# Nanobody substitutions against a bacterial acylphosphatase

The starting design is a 121-residue nanobody (VHH) whose CDR2 and CDR3 loops rest mainly on one helix of its target, a bacterial acylphosphatase. All structures and outcomes here are predictions, with no experimental affinity data behind them.

Target sequence: MKEKETTTNIKQFQLNISGQVQGVFFRQSSLKIANQLKLCGWVCNNDNQTVSMCIKGTEINCQKMITWCHQGPPQAKVTKVTIKEESPTFRKNTFIIT

Starting nanobody: EVQLVESGGGLVQAGGSLRLSCAASGRTSIIVNMGWFRQAPGKERTFVARIFRFGDATYYADSVKGRFTISRDNAKNTVYLQMNSLKPEDTAIYYCAAEDFANIENTYTYWGQGTQVTVSS

Predicted starting complex, target first:
């Protein structure tokens, strides 16, 4: 019997993304990637020109999303991503732009 | 691309210790997690341990829990496997593996060439 790698732990993270990250399709790209990774949560533009994001899903897929956020869409210039793990309390099944 | 190079394998008596290293180079910014797998003669490759890039979460196969410790040095892009209390059944080729963020199949994208660990009774 093969041992399978387990990636089923459900995690939730709050992210703040800084840099040239508004007006570059960051939120729309985030929606596409989150759907591919089966994550729920939300993304929004902040008044201070940063992007905030909440992601919930399997630990591996959250880690993939966080890694992508350091790069962002092609026109973005990401300079900082802050990451805070939270209790996985988000209840909607979808990822939304707010 | 990412390249992975393992080192630290060798021959050790049962009850002994070894420390494996895996140095990553190339486009290391795409790596989501790194891990160790092993393949004993005539057996399939099996999971040993992994460490995630963010939060340093670690996971182990049941057969190595309490004996093996995976750790990471971000400055060197290197992952370590500290193997204590080694048993003859730990004898295998040990492979380092890395998964990139673009791979939504949840499979390891990059593999090293392996390092032999032999535990004598």
């Amino acid at each position: 019997m093969k041992e399978k790698e387990t990636t089923t732990n459900i995690k939730q993270f709050q992210l703040n993304i800084s840099g040239q990250v508004q007006g570059v399709f960051f939120r729309q790209s985030s929606l596409k990637i989150a759907n591919q990774l089966k994550l729920c949560g939300w993304v929004c533009n902040n008044d201070n020109q940063t992007v905030s994001m909440c992601i919930k899903g399997t630990e591996i897929n959250c880690q993939k999303m966080i890694t992508w956020c350091h790069q962002g869409p092609p026109q973005a210039k990401v300079t900082k991503v802050t990451i805070k793990e939270e209790s996985p309390t988000f209840r909607k099944n979808t990822f939304i732009i707010t | 691309e990412v390249q992975l190079v393992e080192s630290g394998g060798g021959l050790v008596q049962a009850g002994g210790s070894l420390r494996l290293s895996c140095a990553a180079s190339g486009r290391t910014s795409i790596i989501v997690n790194m891990g160790w797998f092993r393949q004993a003669p005539g057996k399939e490759r099996t999971f040993v341990a992994r460490i995630f890039r963010f939060g340093d979460a670690t996971y182990y196969a049941d057969s190595v829990k309490g004996r093996f410790t995976i750790s990471r040095d971000n400055a060197k892009n290197t992952v370590y496997l500290q193997m204590n209390s080694l048993k003859p059944e730990d004898t295998a080729i040990y492979y380092c593996a890395a998964e990139d963020f673009a791979n939504i199949e949840n499979t390891y994208t990059y593999w090293g060439q392996g390092t032999q660990v032999t535990v004598s009774s």

Numbering is sequential along each chain rather than by an antibody scheme. The helix presents target residues E59 to Q71, and binder V32, F52, F54 and F101 pack along it. Binder E99 forms a salt bridge with target K64, and binder R50 forms another with target E5, near the N-terminus.

Each trial is compared with the parent sequence, meaning the best design up to that point. Substitutions are always in the binder.

## Trial 1: S29Y

S29 in CDR1 only grazes target T67. According to the structural model, S29Y increases binding, and it is carried forward. The tyrosine packs against target Q71, and this added contact at the edge of the site may explain the gain in this pose.

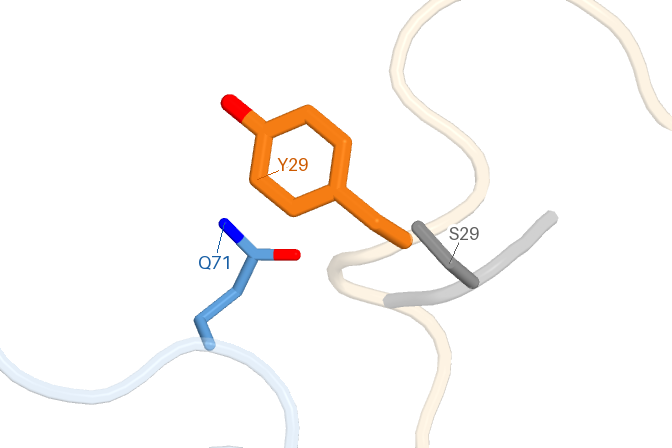
S29Y beside target Q71, with the old side chain gray, the new one orange and target residues blue. Throughout, dashed lines are the polar contacts of just the one model drawn; a bond that most other predictions lack is treated as absent in the text.

## Trial 2: G55T+D100G+F101I

G55 in CDR2 has no stable contact. In CDR3, D100 brushes target K64, and F101 packs against target K64, T67 and W68. The predicted interface is better than the parent's, and all three substitutions are kept.

T55 packs against and hydrogen-bonds to target Q63, G100 makes no lasting contact, and I101 retains target K64 and T67. Binder E99 moves its salt bridge from target K64 to K4, while binder R50 gains packing on target K4 and a hydrogen bond to the E5 backbone. The new Q63 bond is a plausible contributor, but the three effects cannot be separated.

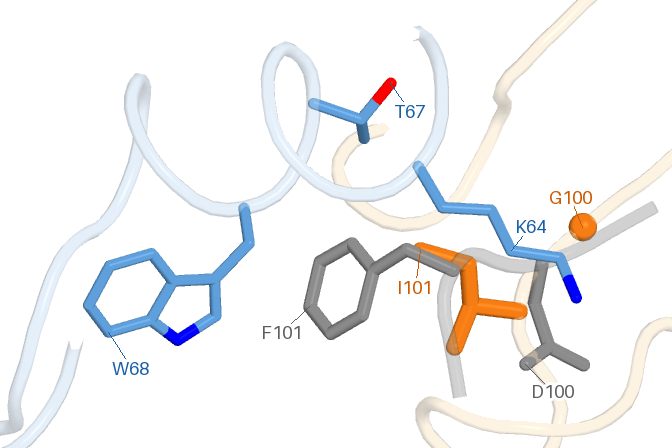
F101I and D100G with target K64, T67 and W68.

## Trial 3: R50P

R50 in CDR2 packs against target K4 and hydrogen-bonds to the backbone of target E5. As a result of R50P, predicted affinity is lost, and the parent stands. Proline holds no contact, and binder I104 leaves target I33, Q36 and L37. Proline lacks arginine's reach and hydrogen-bond donors, and it may also distort the local backbone.

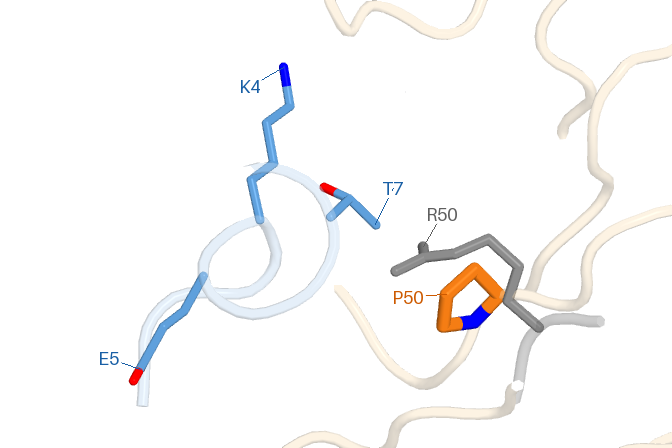
R50P with target K4, E5 and T7.

## Trial 4: F52H+I104L+N106Q

F52 in CDR2 packs against target T7, E59 and Q63. In CDR3, I104 lies on target I33, Q36 and L37, and N106 skims target K64. The predicted consequence is greatly weakened binding, so the set is discarded. No reliable pose emerges, leaving no contacts to explain the loss or assign it to one substitution.

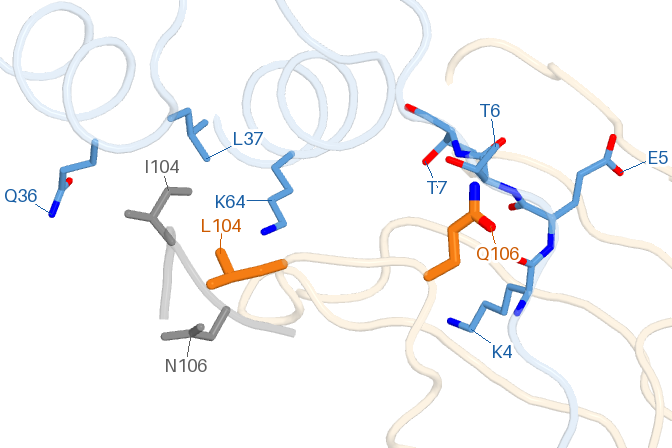
I104L and N106Q laid onto the earlier design's pose, with target residues including Q36, L37 and K64.

## Trial 5: V32M+F54Y+T107I

V32 in CDR1 packs against target Q63, K64 and T67, and F54 in CDR2 against target I66, T67 and H70. T107 in CDR3 has only marginal contact with target K64. Given these substitutions, the model expects diminished binding, and the parent is retained.

Y54 keeps the same partners, M32 trades target T67 for I60, and I107 packs against target I60 and K64. However, binder R50 loses target K4 and E5, and binder F52 loses target E59. Extra bulk around target I60 may displace these neighbours.

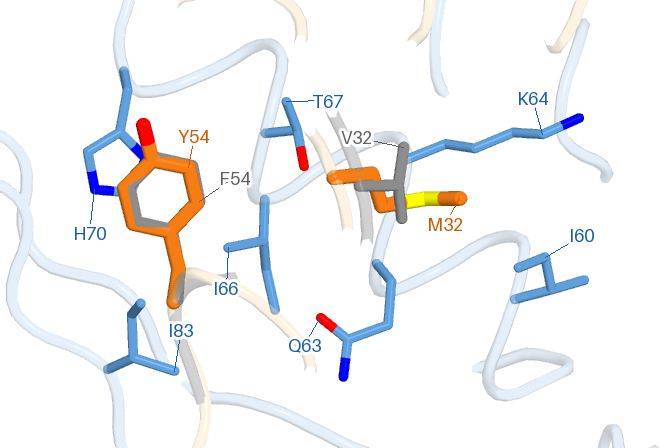
F54Y and V32M with target I60, Q63, K64, I66, T67 and H70.

## Trial 6: F52M+F54Y+A57L

All three positions lie in CDR2. F52 contacts target T7, E59 and Q63, F54 covers target I66, T67 and H70, and A57 grazes target E59 and Q63. Predicted affinity falls far below the parent's, and the set is dropped.

Y54 again preserves its contacts and L57 reaches target E59, but M52 retains only target Q63. Binder R50 shifts from target K4 and E5 to M1. Losing the broad ring at position 52 may matter, although this trial does not isolate it.

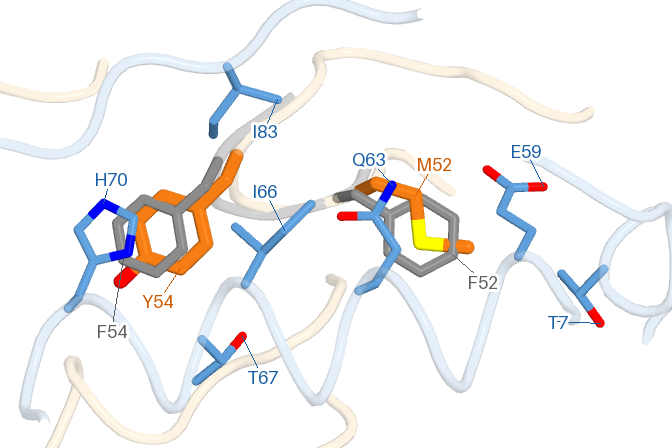
F54Y and F52M with target T7, E59, Q63, I66, T67 and H70.

## Trial 7: I31E+T55V+E105Q

I31 in CDR1 brushes target T67, and T55 hydrogen-bonds to target Q63. E105 in CDR3 packs against target Q36 and bonds through its backbone to target K64. In the structural model, the combination sharply decreases binding, and it is not kept. The variant has no dependable pose. Valine lacks threonine's hydroxyl, but the two accompanying charge changes could equally be responsible.

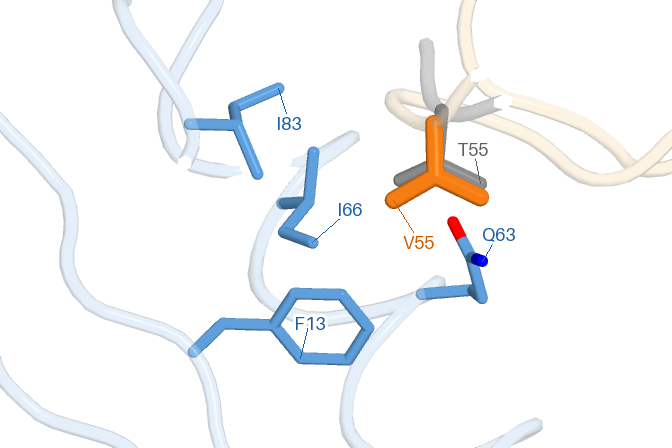
T55V laid onto the earlier design's pose, with target F13, Q63, I66 and I83.

## Trial 8: T55R

T55 both packs against and hydrogen-bonds to target Q63. The predicted interface for T55R is far worse, so the parent is unchanged. Arginine reaches target F13 and forms a salt bridge with target E85, but the Q63 hydrogen bond disappears, as do binder R50's contacts with target K4 and E5. The new ion pair apparently does not compensate for these losses.

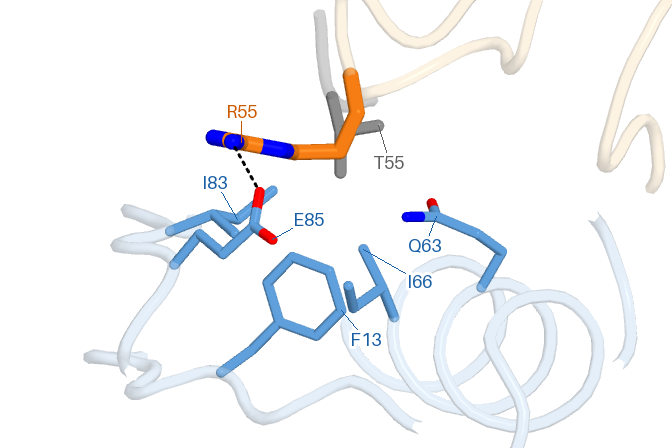
T55R with target F13, Q63, I66, I83 and E85.

## Trial 9: T55H

Histidine replaces the same threonine, whose partner is target Q63. With T55H, a large amount of predicted affinity is lost, and threonine stays. H55 packs against target F13 and Q63 but hydrogen-bonds to target E85 instead, while binder R50 and E99 release target K4. Together with T55R, this suggests that the position suits a small side chain able to bond to target Q63.

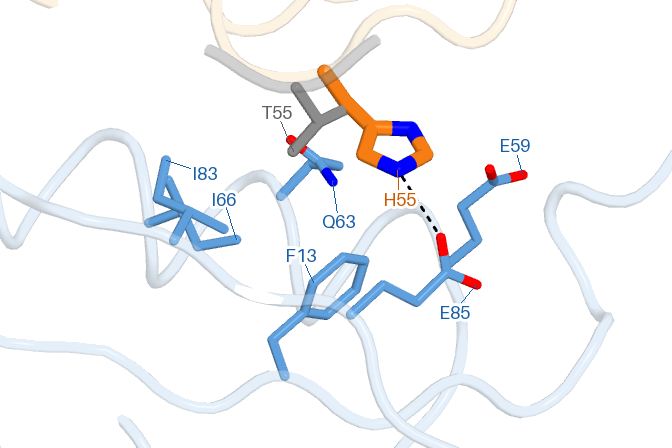
T55H with target residues including F13, Q63 and E85.

## Trial 10: F54D

The F54 ring spans target I66, T67 and H70. The computed consequence of F54D is much weaker binding, and it is rejected. Aspartate keeps only target I66, and binder V32 loses target K64. A short, charged side chain probably covers this patch poorly and is costly to remove from water.

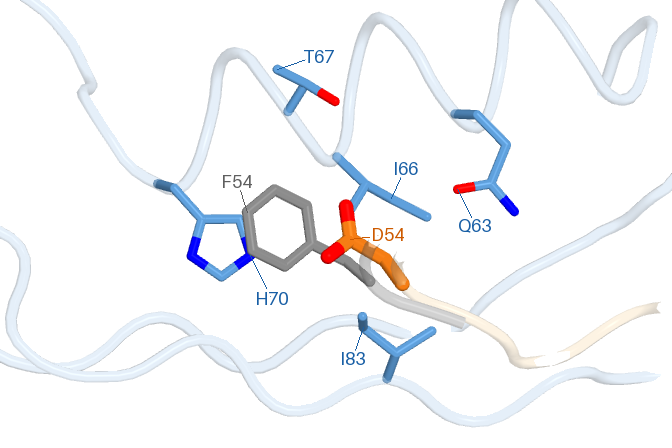
F54D with target Q63, I66, T67, H70 and I83.

## Trial 11: Y29S+Y59M+E99L

Y29 packs against target Q71. Y59 in CDR2 lies on target E5 and E59, hydrogen-bonding to the latter, and E99 in CDR3 forms a salt bridge with target K4. Given this set, the model expects improved binding, and the variant becomes the parent sequence.

The pose shifts. The restored S29 packs against target Q71, M59 keeps target E5, and L99 packs against target E3 and I60. Binder R50 now pairs with target E3, binder F52 regains target I60, and binder I101 adds target W68. Nonpolar packing around I60 may favor the new arrangement, but no single substitution can be credited.

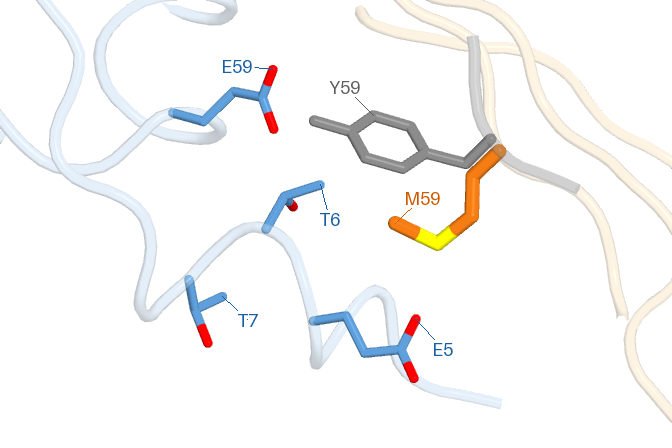
Y59M with target E5, T6, T7 and E59.

## Trial 12: N106L+T107F+Y108R

These CDR3 residues lie along the target's N-terminus. N106 makes a backbone-to-backbone hydrogen bond with target E3, packs against target I60 and bonds to target K64. T107 skims target M1 and K2. Y108 packs against target M1, K2 and E3, with hydrogen bonds to the M1 backbone and to E3. Predicted affinity is greatly diminished, and the parent is retained.

The pose moves, and neither L106 nor R108 holds a contact. F107 finds target L37 and K64, which seemingly cannot make up for the lost pairing with the N-terminus.

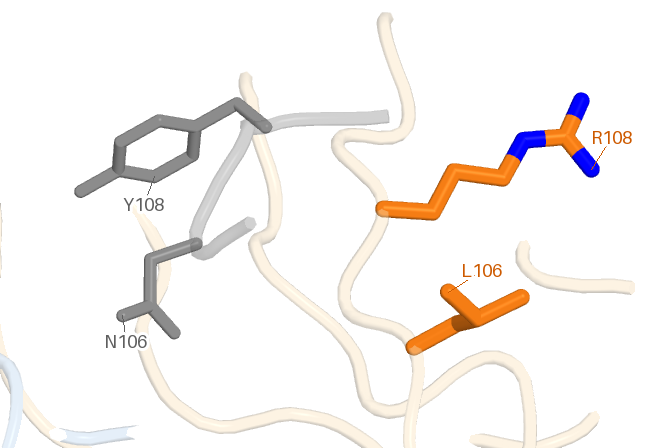
N106L and Y108R, with the old binder laid onto the new pose and no target residue close enough to draw.

## Trial 13: I31Y

I31 makes only glancing contact with target T67. According to the model, I31Y leaves binding essentially unaffected, and it is not adopted. Tyrosine is just as marginal, so its extra size probably finds little to pack against.

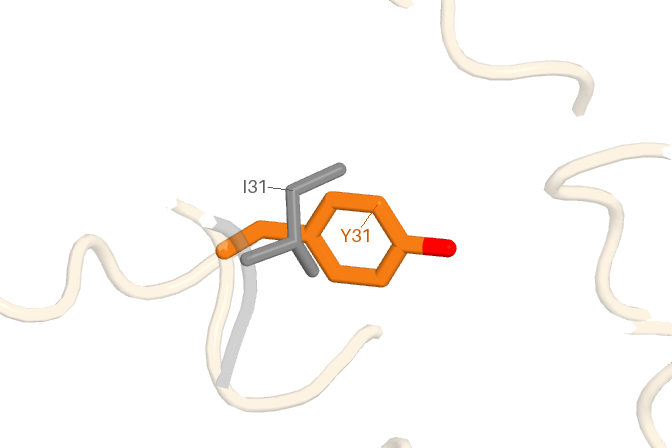
I31Y, with no target residue near enough to draw.

## Trial 14: F54Y

F54 still rests on target I66, T67 and H70. The predicted interface for F54Y is about equal to the parent's, and phenylalanine stays. Tyrosine keeps all three partners, although binder M59 loses target E5. The ring appears to be what matters, which also suggests that the losses in trials 5 and 6 arose from the accompanying substitutions.

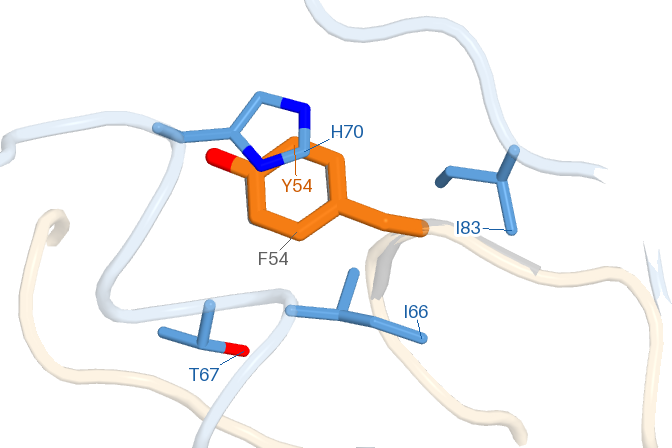
F54Y with target I66, T67, H70 and I83.

## Trial 15: S29A

S29 packs against target Q71. With S29A, predicted affinity is neither appreciably gained nor lost, and the parent stands. Alanine keeps the contact, implying that the serine hydroxyl contributes little.

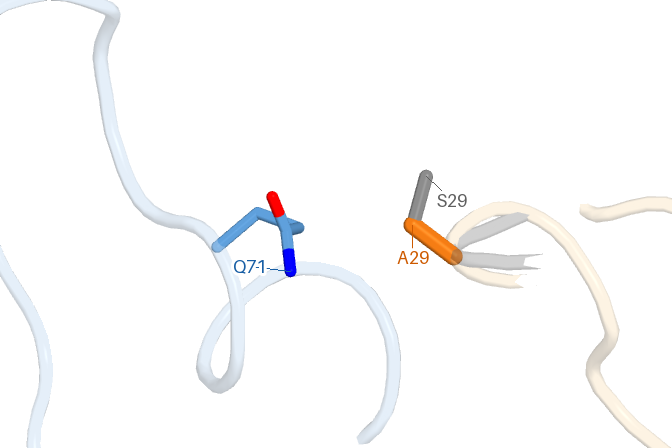
S29A beside target Q71.

## Trial 16: S29N

Asparagine replaces the same serine next to target Q71. The modelled consequence is roughly preserved binding, and the substitution is not carried forward. N29 only brushes target T67 and Q71, so close packing here seems dispensable in this pose.

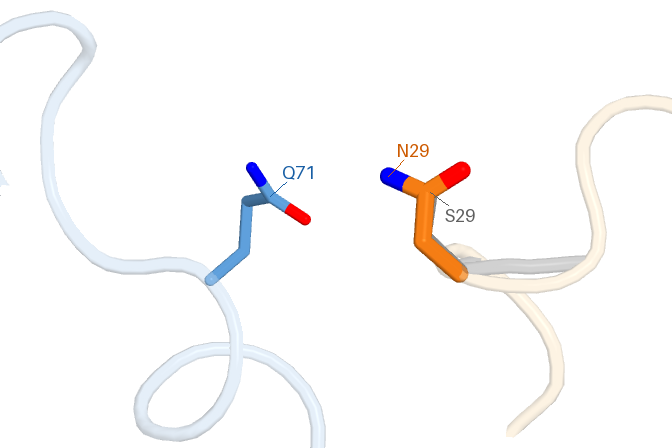
S29N beside target Q71.

## Trial 17: Y108R

Y108 lies along target M1, K2 and E3 and hydrogen-bonds to M1 and E3. Given Y108R alone, the model expects diminished binding, so tyrosine is kept. Arginine makes no stable contact, and binder L99, I101 and N103 lose target I60, W68 and K64, respectively. Binder I104 returns to target I33, Q36 and L37. The tyrosine probably helps hold CDR3 against both the N-terminus and the helix.

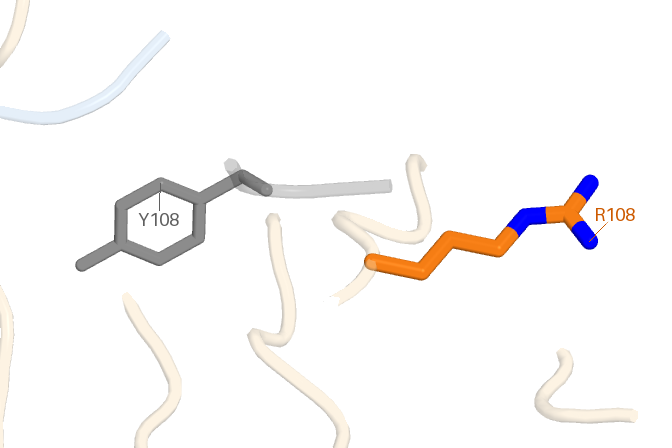
Y108R, with the old binder laid onto the new pose and no target residue close enough to draw.

## Trial 18: F52G+F54E+Y108F

F52 packs against target T6, E59, I60 and Q63, F54 against target I66, T67 and H70, and Y108 against target M1, K2 and E3. Predicted affinity drops far below the parent's, and the set is discarded. No credible pose is found, so contacts cannot apportion the loss. Removing both CDR2 rings is a plausible cause, in line with F54D.

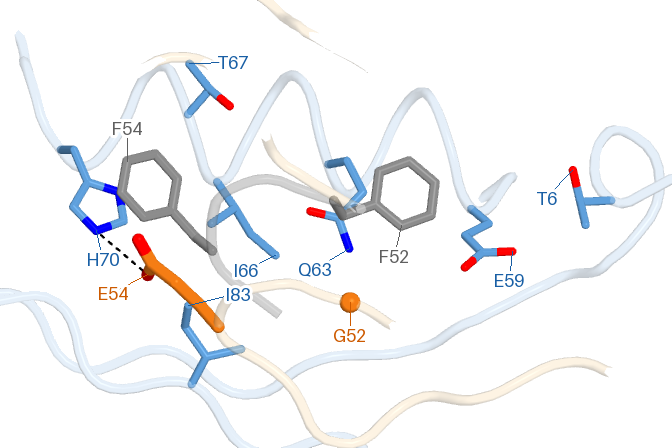
F54E and F52G with target T6, E59, Q63, I66, T67 and H70.

## The final design

The best design is the one from trial 11, which differs from the start by G55T+Y59M+E99L+D100G+F101I. It is predicted to bind far better than the starting nanobody, and its interface is modelled with confidence.

Final nanobody: EVQLVESGGGLVQAGGSLRLSCAASGRTSIIVNMGWFRQAPGKERTFVARIFRFTDATMYADSVKGRFTISRDNAKNTVYLQMNSLKPEDTAIYYCAALGIANIENTYTYWGQGTQVTVSS

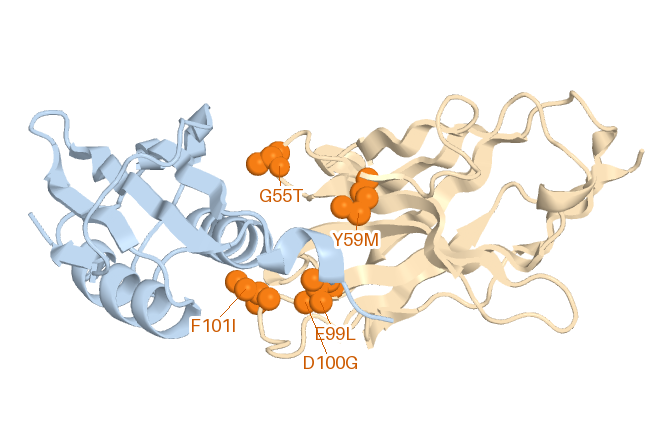
The final complex, with the target pale blue, the binder pale orange and side chains that differ from the start as orange spheres.

## What the target wants from a binder

Along the target helix from E59 to Q71, the predictions favor nonpolar packing supported by a few hydrogen bonds. Binder position 54 needs an aromatic ring, phenylalanine or tyrosine, over target I66, T67 and H70. Position 55 favors a small threonine bonded to target Q63. Binder V32, F52, L99 and I101 complete the packing, and N103 and N106 bond to target K64, although none of these was tested alone.

At the target's N-terminus, the predictions favor tyrosine at binder position 108 along target M1 to E3, and arginine at position 50, which ends up paired with target E3. Binder framework residues F37 and W111 pack against target M1, and binder E105 forms a salt bridge with target K2.

The models disfavor aspartate at binder position 54, arginine or histidine at 55, proline at 50 and arginine at 108. Every combination that replaces F52 also fares far worse. Binder positions 29 and 31 tolerate the substitutions tried in the final pose, with no predicted gain. New contacts, even a salt bridge, offer no predicted benefit in the single substitutions that give up the bond to target Q63 or the hold on the N-terminus.